# A nanobody against the probable sulfurtransferase MoeZ

The target is a probable adenylyltransferase/sulfurtransferase, MoeZ, from the Terrabacteria group, and its sequence here may represent a single domain. The site combines a partly hydrophobic helical face with a lysine-rich flank that includes the N-terminal strand.

Target sequence: MLFKKIPSIKWSELKDDDFIIDVREPYEFEAFHAKGAKNIPLGQIRKFNTNKRVYVTCQSGMRSKLAVKILRANGIDAINIKGGMMKYYTK

Starting nanobody: EVQLVESGGGLVQPGGSLRLSCAASGFTFSDYVMSWVRQAPGKGLEWIGTISTGGSTSYNPSLKSLVTISRDNSKNTLYLQMNSLRAEDTATYYCAAFGDDEDSDDPYDIAYWGQGTTVTVSS

Co-folded model of the target and the binder:
Amino acid sequence: MLFKKIPSIKWSELKDDDFIIDVREPYEFEAFHAKGAKNIPLGQIRKFNTNKRVYVTCQSGMRSKLAVKILRANGIDAINIKGGMMKYYTK
Amino acid sequence: EVQLVESGGGLVQPGGSLRLSCAASGFTFSDYVMSWVRQAPGKGLEWIGTISTGGSTSYNPSLKSLVTISRDNSKNTLYLQMNSLRAEDTATYYCAAFGDDEDSDDPYDIAYWGQGTTVTVSS
């Protein structure tokens, strides 16, 4: 059985125009989200398509890593944001 | 050696039910959050649901009425109960484990991924 680390980046390494996808459920997103993020819940991520590199967040990093694996299996250039929204405010 | 081995797949009639198992060995199963994912022929991976270490579940809303995830930590086994199966549920079904990561900025990783078990719903 083989596994590979999901490509990941820190919040501090993102640029202002980087495309952020938040895979949390809508009620979580509506309560709070990163500036400019688009909400694509994890259950819908399979159908999402884009030509742009996407940076994926969730609450703690777990859902977003699964979303990145799904997106990359579909040929989308996806990168996880380390620690999710829990790390958004911490530096 | 870490292993996740899915089983219980096979041929089932539309409207039928099937229970899949994912047997874990080589790690402390009770410390891991577990997920089920599937891939239909010619389609991308689709998230089914996730079960926490404490047994709380969350599901893909499009599948929520059809599936139930449970775990038995004493047997190191994850389960997926599927009901009212349809032809579109034909897929390979995988389990995945999310383990602790030594990176304090990134505490969760997809540590382990199974080989899959194939379900065919005849229509």

All structures and outcomes described here come from computation, and none has been measured. Residues are numbered sequentially along each chain, without an antibody numbering scheme.

At the start, the nanobody's framework residues Val37, Trp47 and Trp113 gather around target Leu66, together with Phe98 of CDR3. Framework Glu46 pairs with target Arg46, while the aspartates of CDR3 reach target Lys5, Lys10 and Lys65. Each mutant is made from the incumbent, the best design so far, and judged against it.

## CDR3 and the target's N-terminal strand

A111S adds a hydroxyl to a CDR3 alanine that only grazes target Phe3. The mutant is expected to bind about as well as the starting design, which stays the incumbent. The pose shifts, and Ser111 lies against target Ile6 with a main-chain hydrogen bond to target Lys4. Target Lys65 exchanges binder Asp106 for Asp101 as a salt-bridge partner, so gains and losses may simply cancel.

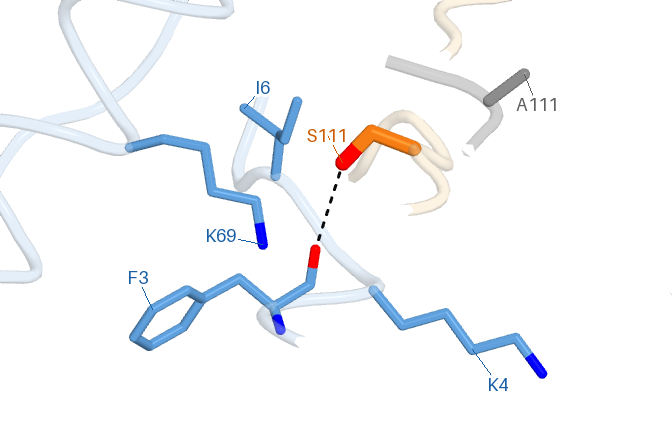
A111S beside target Phe3, Lys4, Ile6 and Lys69, with the old side chain in gray, the new one in orange and target residues in blue. These views use one predicted model apiece and draw its polar contacts as dashes; the discussion ignores those that don't recur across predictions.

Next door, I110R puts a charge in place of an isoleucine that also just brushes target Phe3. This mutant is expected to be a stronger binder and becomes the incumbent. Arg110 itself makes only glancing contact with target Lys4 and Lys65, but the pose moves. Binder Gly99 and Asp101 now engage target Lys65 in place of Asp106, and the Asp101 backbone bonds to target Lys82. The benefit may be indirect, although A111S caused a similar rearrangement without any gain.

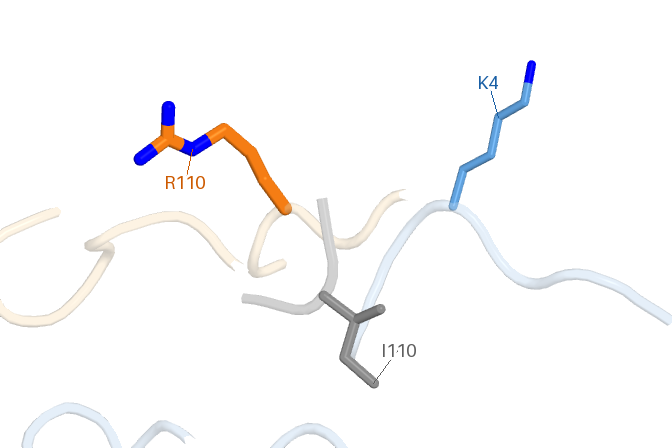
I110R near target Lys4, with the old binder superimposed on the new pose.

D106S and P107R together alter two CDR3 residues that use their backbones, Asp106 to bond with target Lys82 and Pro107 with target Ser8. A weaker binder is expected, and neither substitution is kept. Those bonds survive, and Arg107 even adds a salt bridge to target Glu13, but binder Asp101 lets go of target Lys65 and Lys82. A less acidic, less rigid loop may suit this basic surface poorly, though the two substitutions cannot be separated.

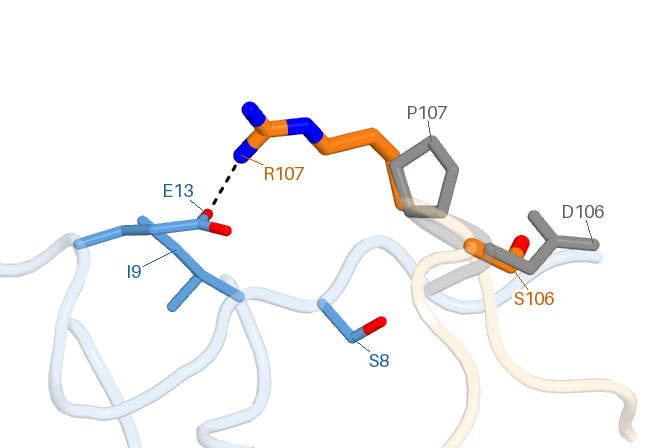
D106S and P107R, shown with target Ser8, Ile9 and Glu13.

R110Y replaces the binder arginine at the fringe of target Lys4 and Lys65 with an aromatic ring. The result is expected to be a weaker binder, so Arg110 stays. The mutant cannot be placed reliably on the target, which leaves no contacts to interpret.

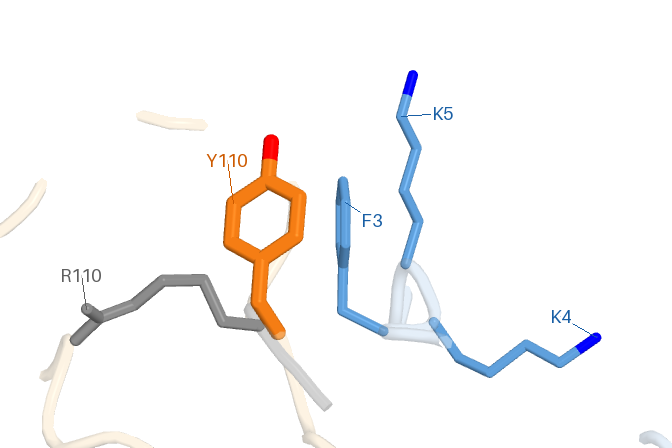
R110Y, shown with target Phe3, Lys4 and Lys5.

In Y108M, a flexible thioether replaces the CDR3 tyrosine that rests on target Lys5 and Pro7. This too is expected to bind more weakly than the incumbent and is dropped. Met108 retains both neighbors and adds target Ile6, so the contacts alone do not explain the result. A flat, rigid ring may simply fit better against a proline and the aliphatic stem of a lysine.

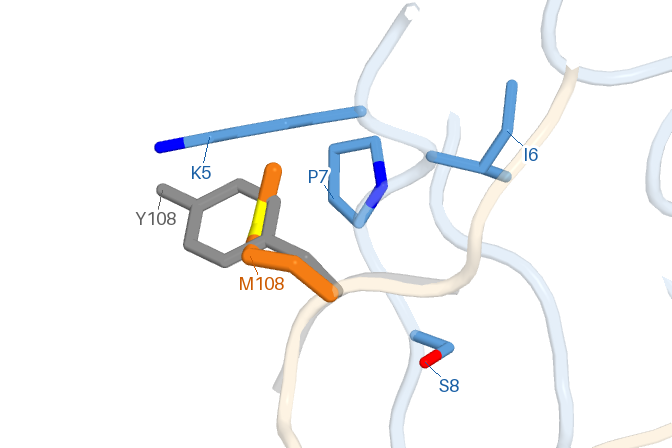
Y108M beside target Lys5, Ile6, Pro7 and Ser8.

D109F changes a well-connected CDR3 residue. Asp109 pairs its backbone with target Ile6, hydrogen-bonds to target Ser8 and Asn80, leans on target Lys65 and forms a salt bridge with target Lys82. Predicted binding is essentially unchanged, and the incumbent stands. Phe109 keeps the backbone pairing and lies against target Ile6, Ser8, Lys65, Val68 and Asn80. The new packing plausibly makes up for the lost polar bonds.

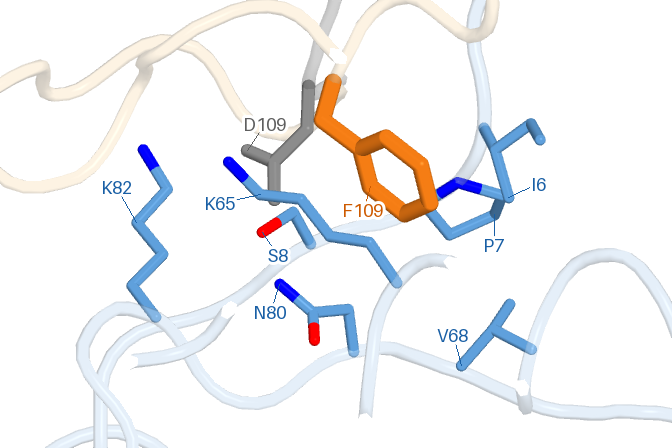
D109F among target Ile6, Pro7, Ser8, Lys65, Val68, Asn80 and Lys82.

## CDR3 around target Lys65 and Lys82

D101E lengthens the aspartate that pairs with target Lys65 and bonds through its backbone to target Lys82. With it comes E102L, which removes the charge from a glutamate lying against target Lys87. The double mutant is expected to be a weaker binder and is set aside. Leu102 contacts target Gly83 and Lys87, but Glu101 hardly reaches either of its former partners. Disturbed geometry at 101, lost charge at 102, or both could be responsible.

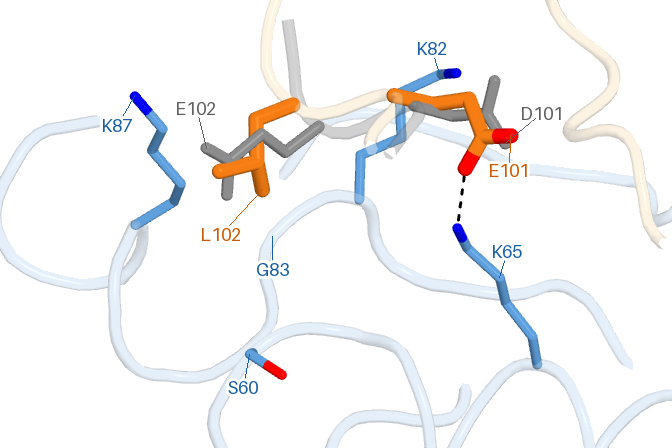
D101E and E102L, shown with target Ser60, Lys65, Lys82, Gly83 and Lys87.

G99E gives a side chain to the glycine whose backbone bonds to target Lys65. It is combined with D109F, which again removes the aspartate serving target Ser8, Asn80 and Lys82. The expectation is a binder on a par with the incumbent, so neither is carried forward. Glu99 makes the same backbone bond without forming a salt bridge, and Phe109 sits on target Ile6, Lys65 and Asn80. Since D109F alone is also neutral, the glutamate appears to add little.

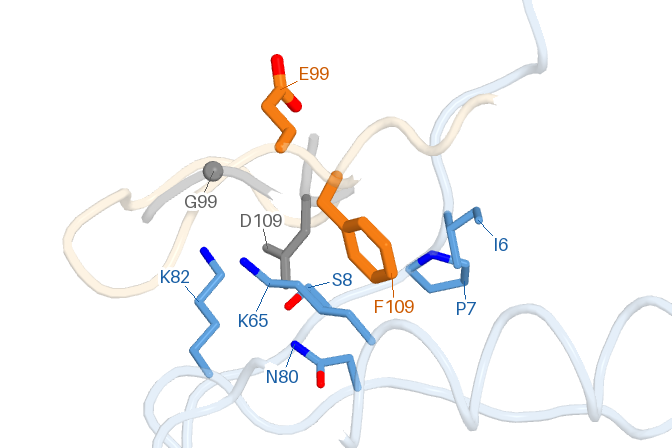
G99E and D109F, shown with target Ile6, Pro7, Ser8, Lys65, Asn80 and Lys82.

## CDR2 and the helical face

S58D introduces a carboxylate in CDR2, where Ser58 has no lasting contact with the target. The mutant is expected to be a stronger binder and takes over as incumbent. Asp58 forms a salt bridge with target Arg63. Over in CDR3, Glu102 leaves target Lys87 to pair with target Lys65 and bond to the backbone of target Gly83. Giving the arginine an acidic partner is the simplest explanation, though the CDR3 adjustment may contribute.

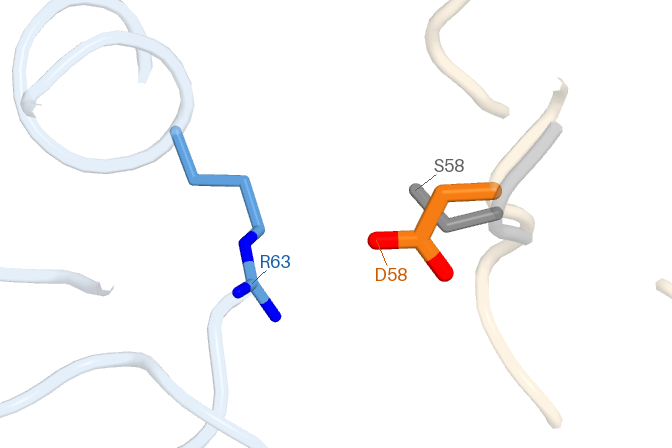
S58D beside target Arg63.

Also in CDR2, T50M replaces a short threonine that scarcely reaches target Leu66. A stronger binder is again expected, and Met50 joins Asp58 and Arg110 in the incumbent. The methionine lies across target Met62, Arg63 and Leu66, with no contacts changed elsewhere. Its long, nonpolar side chain probably fills space the threonine left open, extending the hydrophobic patch made by the framework.

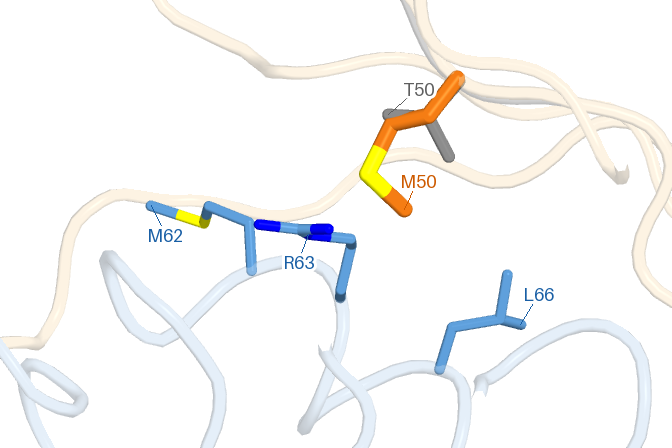
T50M beside target Met62, Arg63 and Leu66.

## CDR3 along the edge of the strand

P107D substitutes an aspartate for the proline whose backbone hydrogen-bonds to target Ser8. The mutant is expected to be a weaker binder, and the proline is retained. Asp107 preserves the main-chain pairing, and binder Tyr108 gains backbone bonds to target Ser8 and Lys82. However, Tyr108 comes off target Pro7, and binder Glu102 loses its bonds to target Lys65 and Gly83. The cost seems to lie in how the rest of the loop settles.

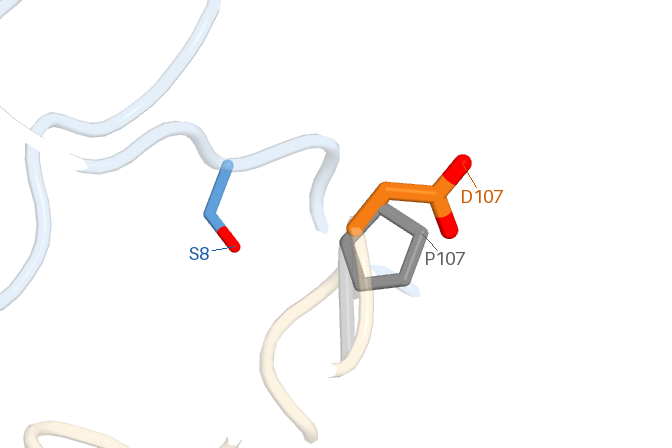
P107D beside target Ser8.

D100N neutralizes a CDR3 aspartate at the margin of target Met62 and Lys65. It arrives with A111S, at an alanine that by now pairs its backbone with target Lys4 and touches target Ile6. Together they are expected to make a stronger binder, and both enter the incumbent. Asn100 and Ser111 have the same contacts as their predecessors, so the gain has no evident structural cause. A111S was neutral earlier, but in a different background, so neither substitution can claim the credit.

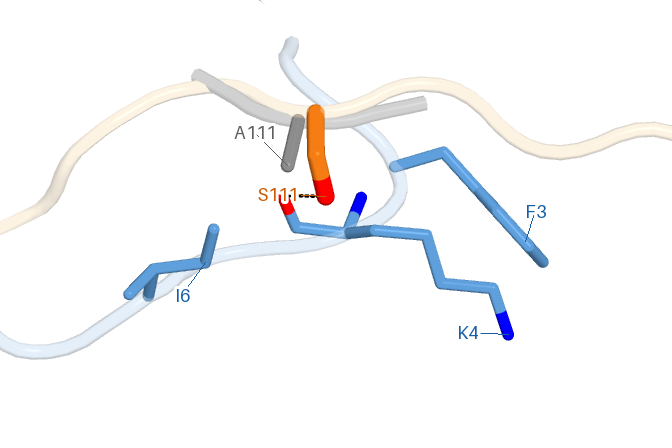
A111S, shown with target Phe3, Lys4 and Ile6.

P107D is now made in this new incumbent, where Pro107 still bonds to target Ser8. This time the mutant is expected to be a comparable binder, and the incumbent is unchanged. Asp107 again keeps the main-chain pairing and Tyr108 again leaves target Pro7, but binder Glu102 holds its partners, while binder Arg110 and Tyr112 settle onto target Phe3. This supports the idea that the earlier penalty arose elsewhere in the loop.

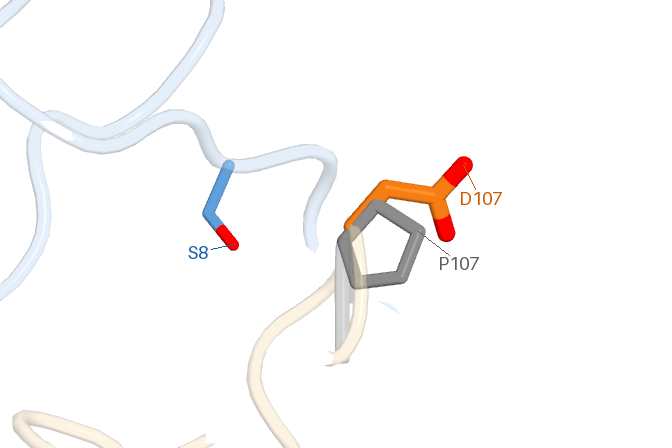
P107D, shown with target Ser8.

## CDR3 at target Lys87 and CDR1 at target Met62

D103W puts a bulky indole where a CDR3 aspartate forms a salt bridge with target Lys87. Binding is expected to be weaker, and the mutant is discarded. Trp103 only skims the lysine, and its neighbor Glu102 moves onto that residue, giving up its salt bridge with target Lys65. Extra nonpolar surface apparently cannot replace charge pairing here.

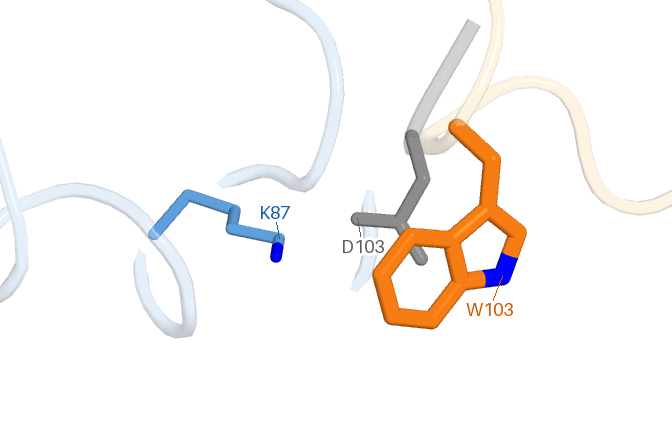
D103W near target Lys87.

In CDR1, V33M lengthens a valine that sits against target Met62. This is expected to be a weaker binder, so Val33 remains. Met33 still touches the same residue, but binder Met50 loses contact with target Met62 and Leu66, and framework Pro61 parts from target Glu25. The two binder methionines probably compete for the same space.

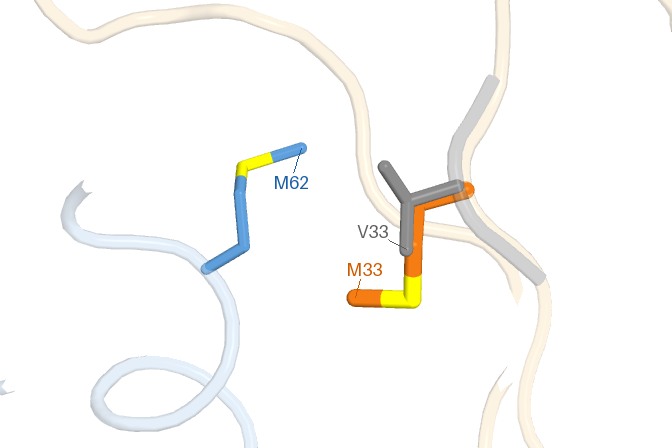
V33M beside target Met62.

D103S exchanges the aspartate paired with target Lys87 for a small, neutral serine. The mutant is expected to be a much weaker binder and is not kept. Ser103 has no persistent contact with the target. Since both a large and a small neutral residue fare worse here, the carboxylate is probably what matters, although the contacts do not fully explain why serine costs so much more.

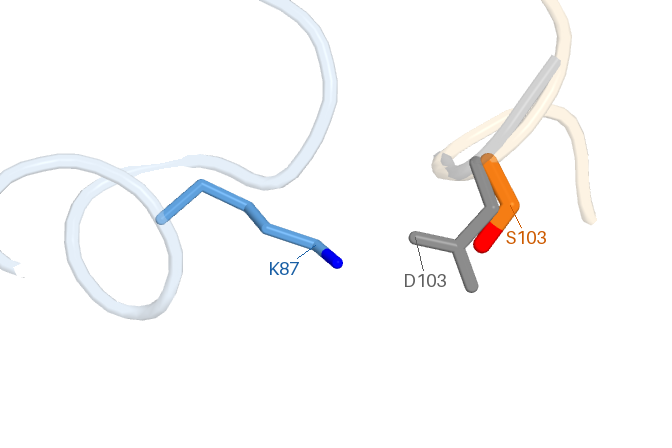
D103S near target Lys87.

## The interface as a whole

The best design carries T50M, S58D, D100N, I110R and A111S. It is expected to be a much stronger binder than the starting nanobody, and its interface is predicted with confidence.

Final nanobody: EVQLVESGGGLVQPGGSLRLSCAASGFTFSDYVMSWVRQAPGKGLEWIGMISTGGSTDYNPSLKSLVTISRDNSKNTLYLQMNSLRAEDTATYYCAAFGNDEDSDDPYDRSYWGQGTTVTVSS

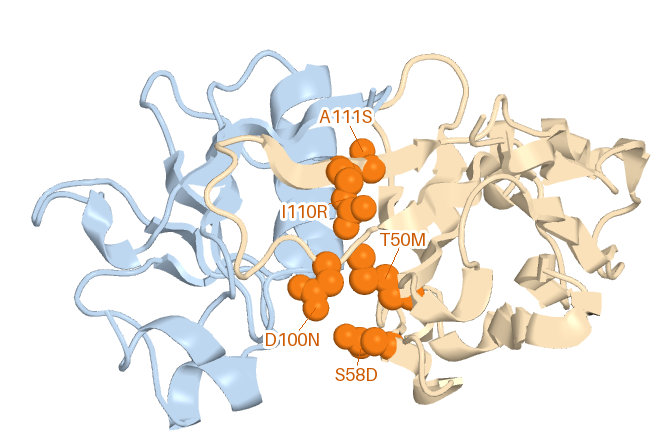
The whole final complex, with the target in pale blue, the binder in pale orange and the side chains that differ from the start as orange spheres.

On the helical face, the predictions favor a closely fitted hydrophobic surface over target Met62 and Leu66, built from binder Val33, Val37, Trp47, Met50, Phe98 and Trp113. Position 50 benefits from a long nonpolar side chain, while position 33 alongside it does better as a compact valine. Acidic residues at binder positions 46 and 58 complement target Arg46 and Arg63.

On the basic flank, they favor well-placed carboxylates in CDR3: Asp101 and Glu102 for target Lys65, Asp105 for target Lys10 and, most clearly, Asp103 for target Lys87. Placement appears to matter more than net charge, since an extra acid at 99 or 107 brings no gain and position 110 prefers arginine to isoleucine or tyrosine.

The target's N-terminal strand is held largely through the backbone of binder residues 107, 109 and 111. Position 109 accepts either aspartate or phenylalanine, whereas 108 prefers tyrosine to methionine. The predictions argue against removing the acid at 103, crowding Met50, or changing CDR3 in ways that pull its carboxylates away from target Lys65, even when the new side chain makes a contact of its own.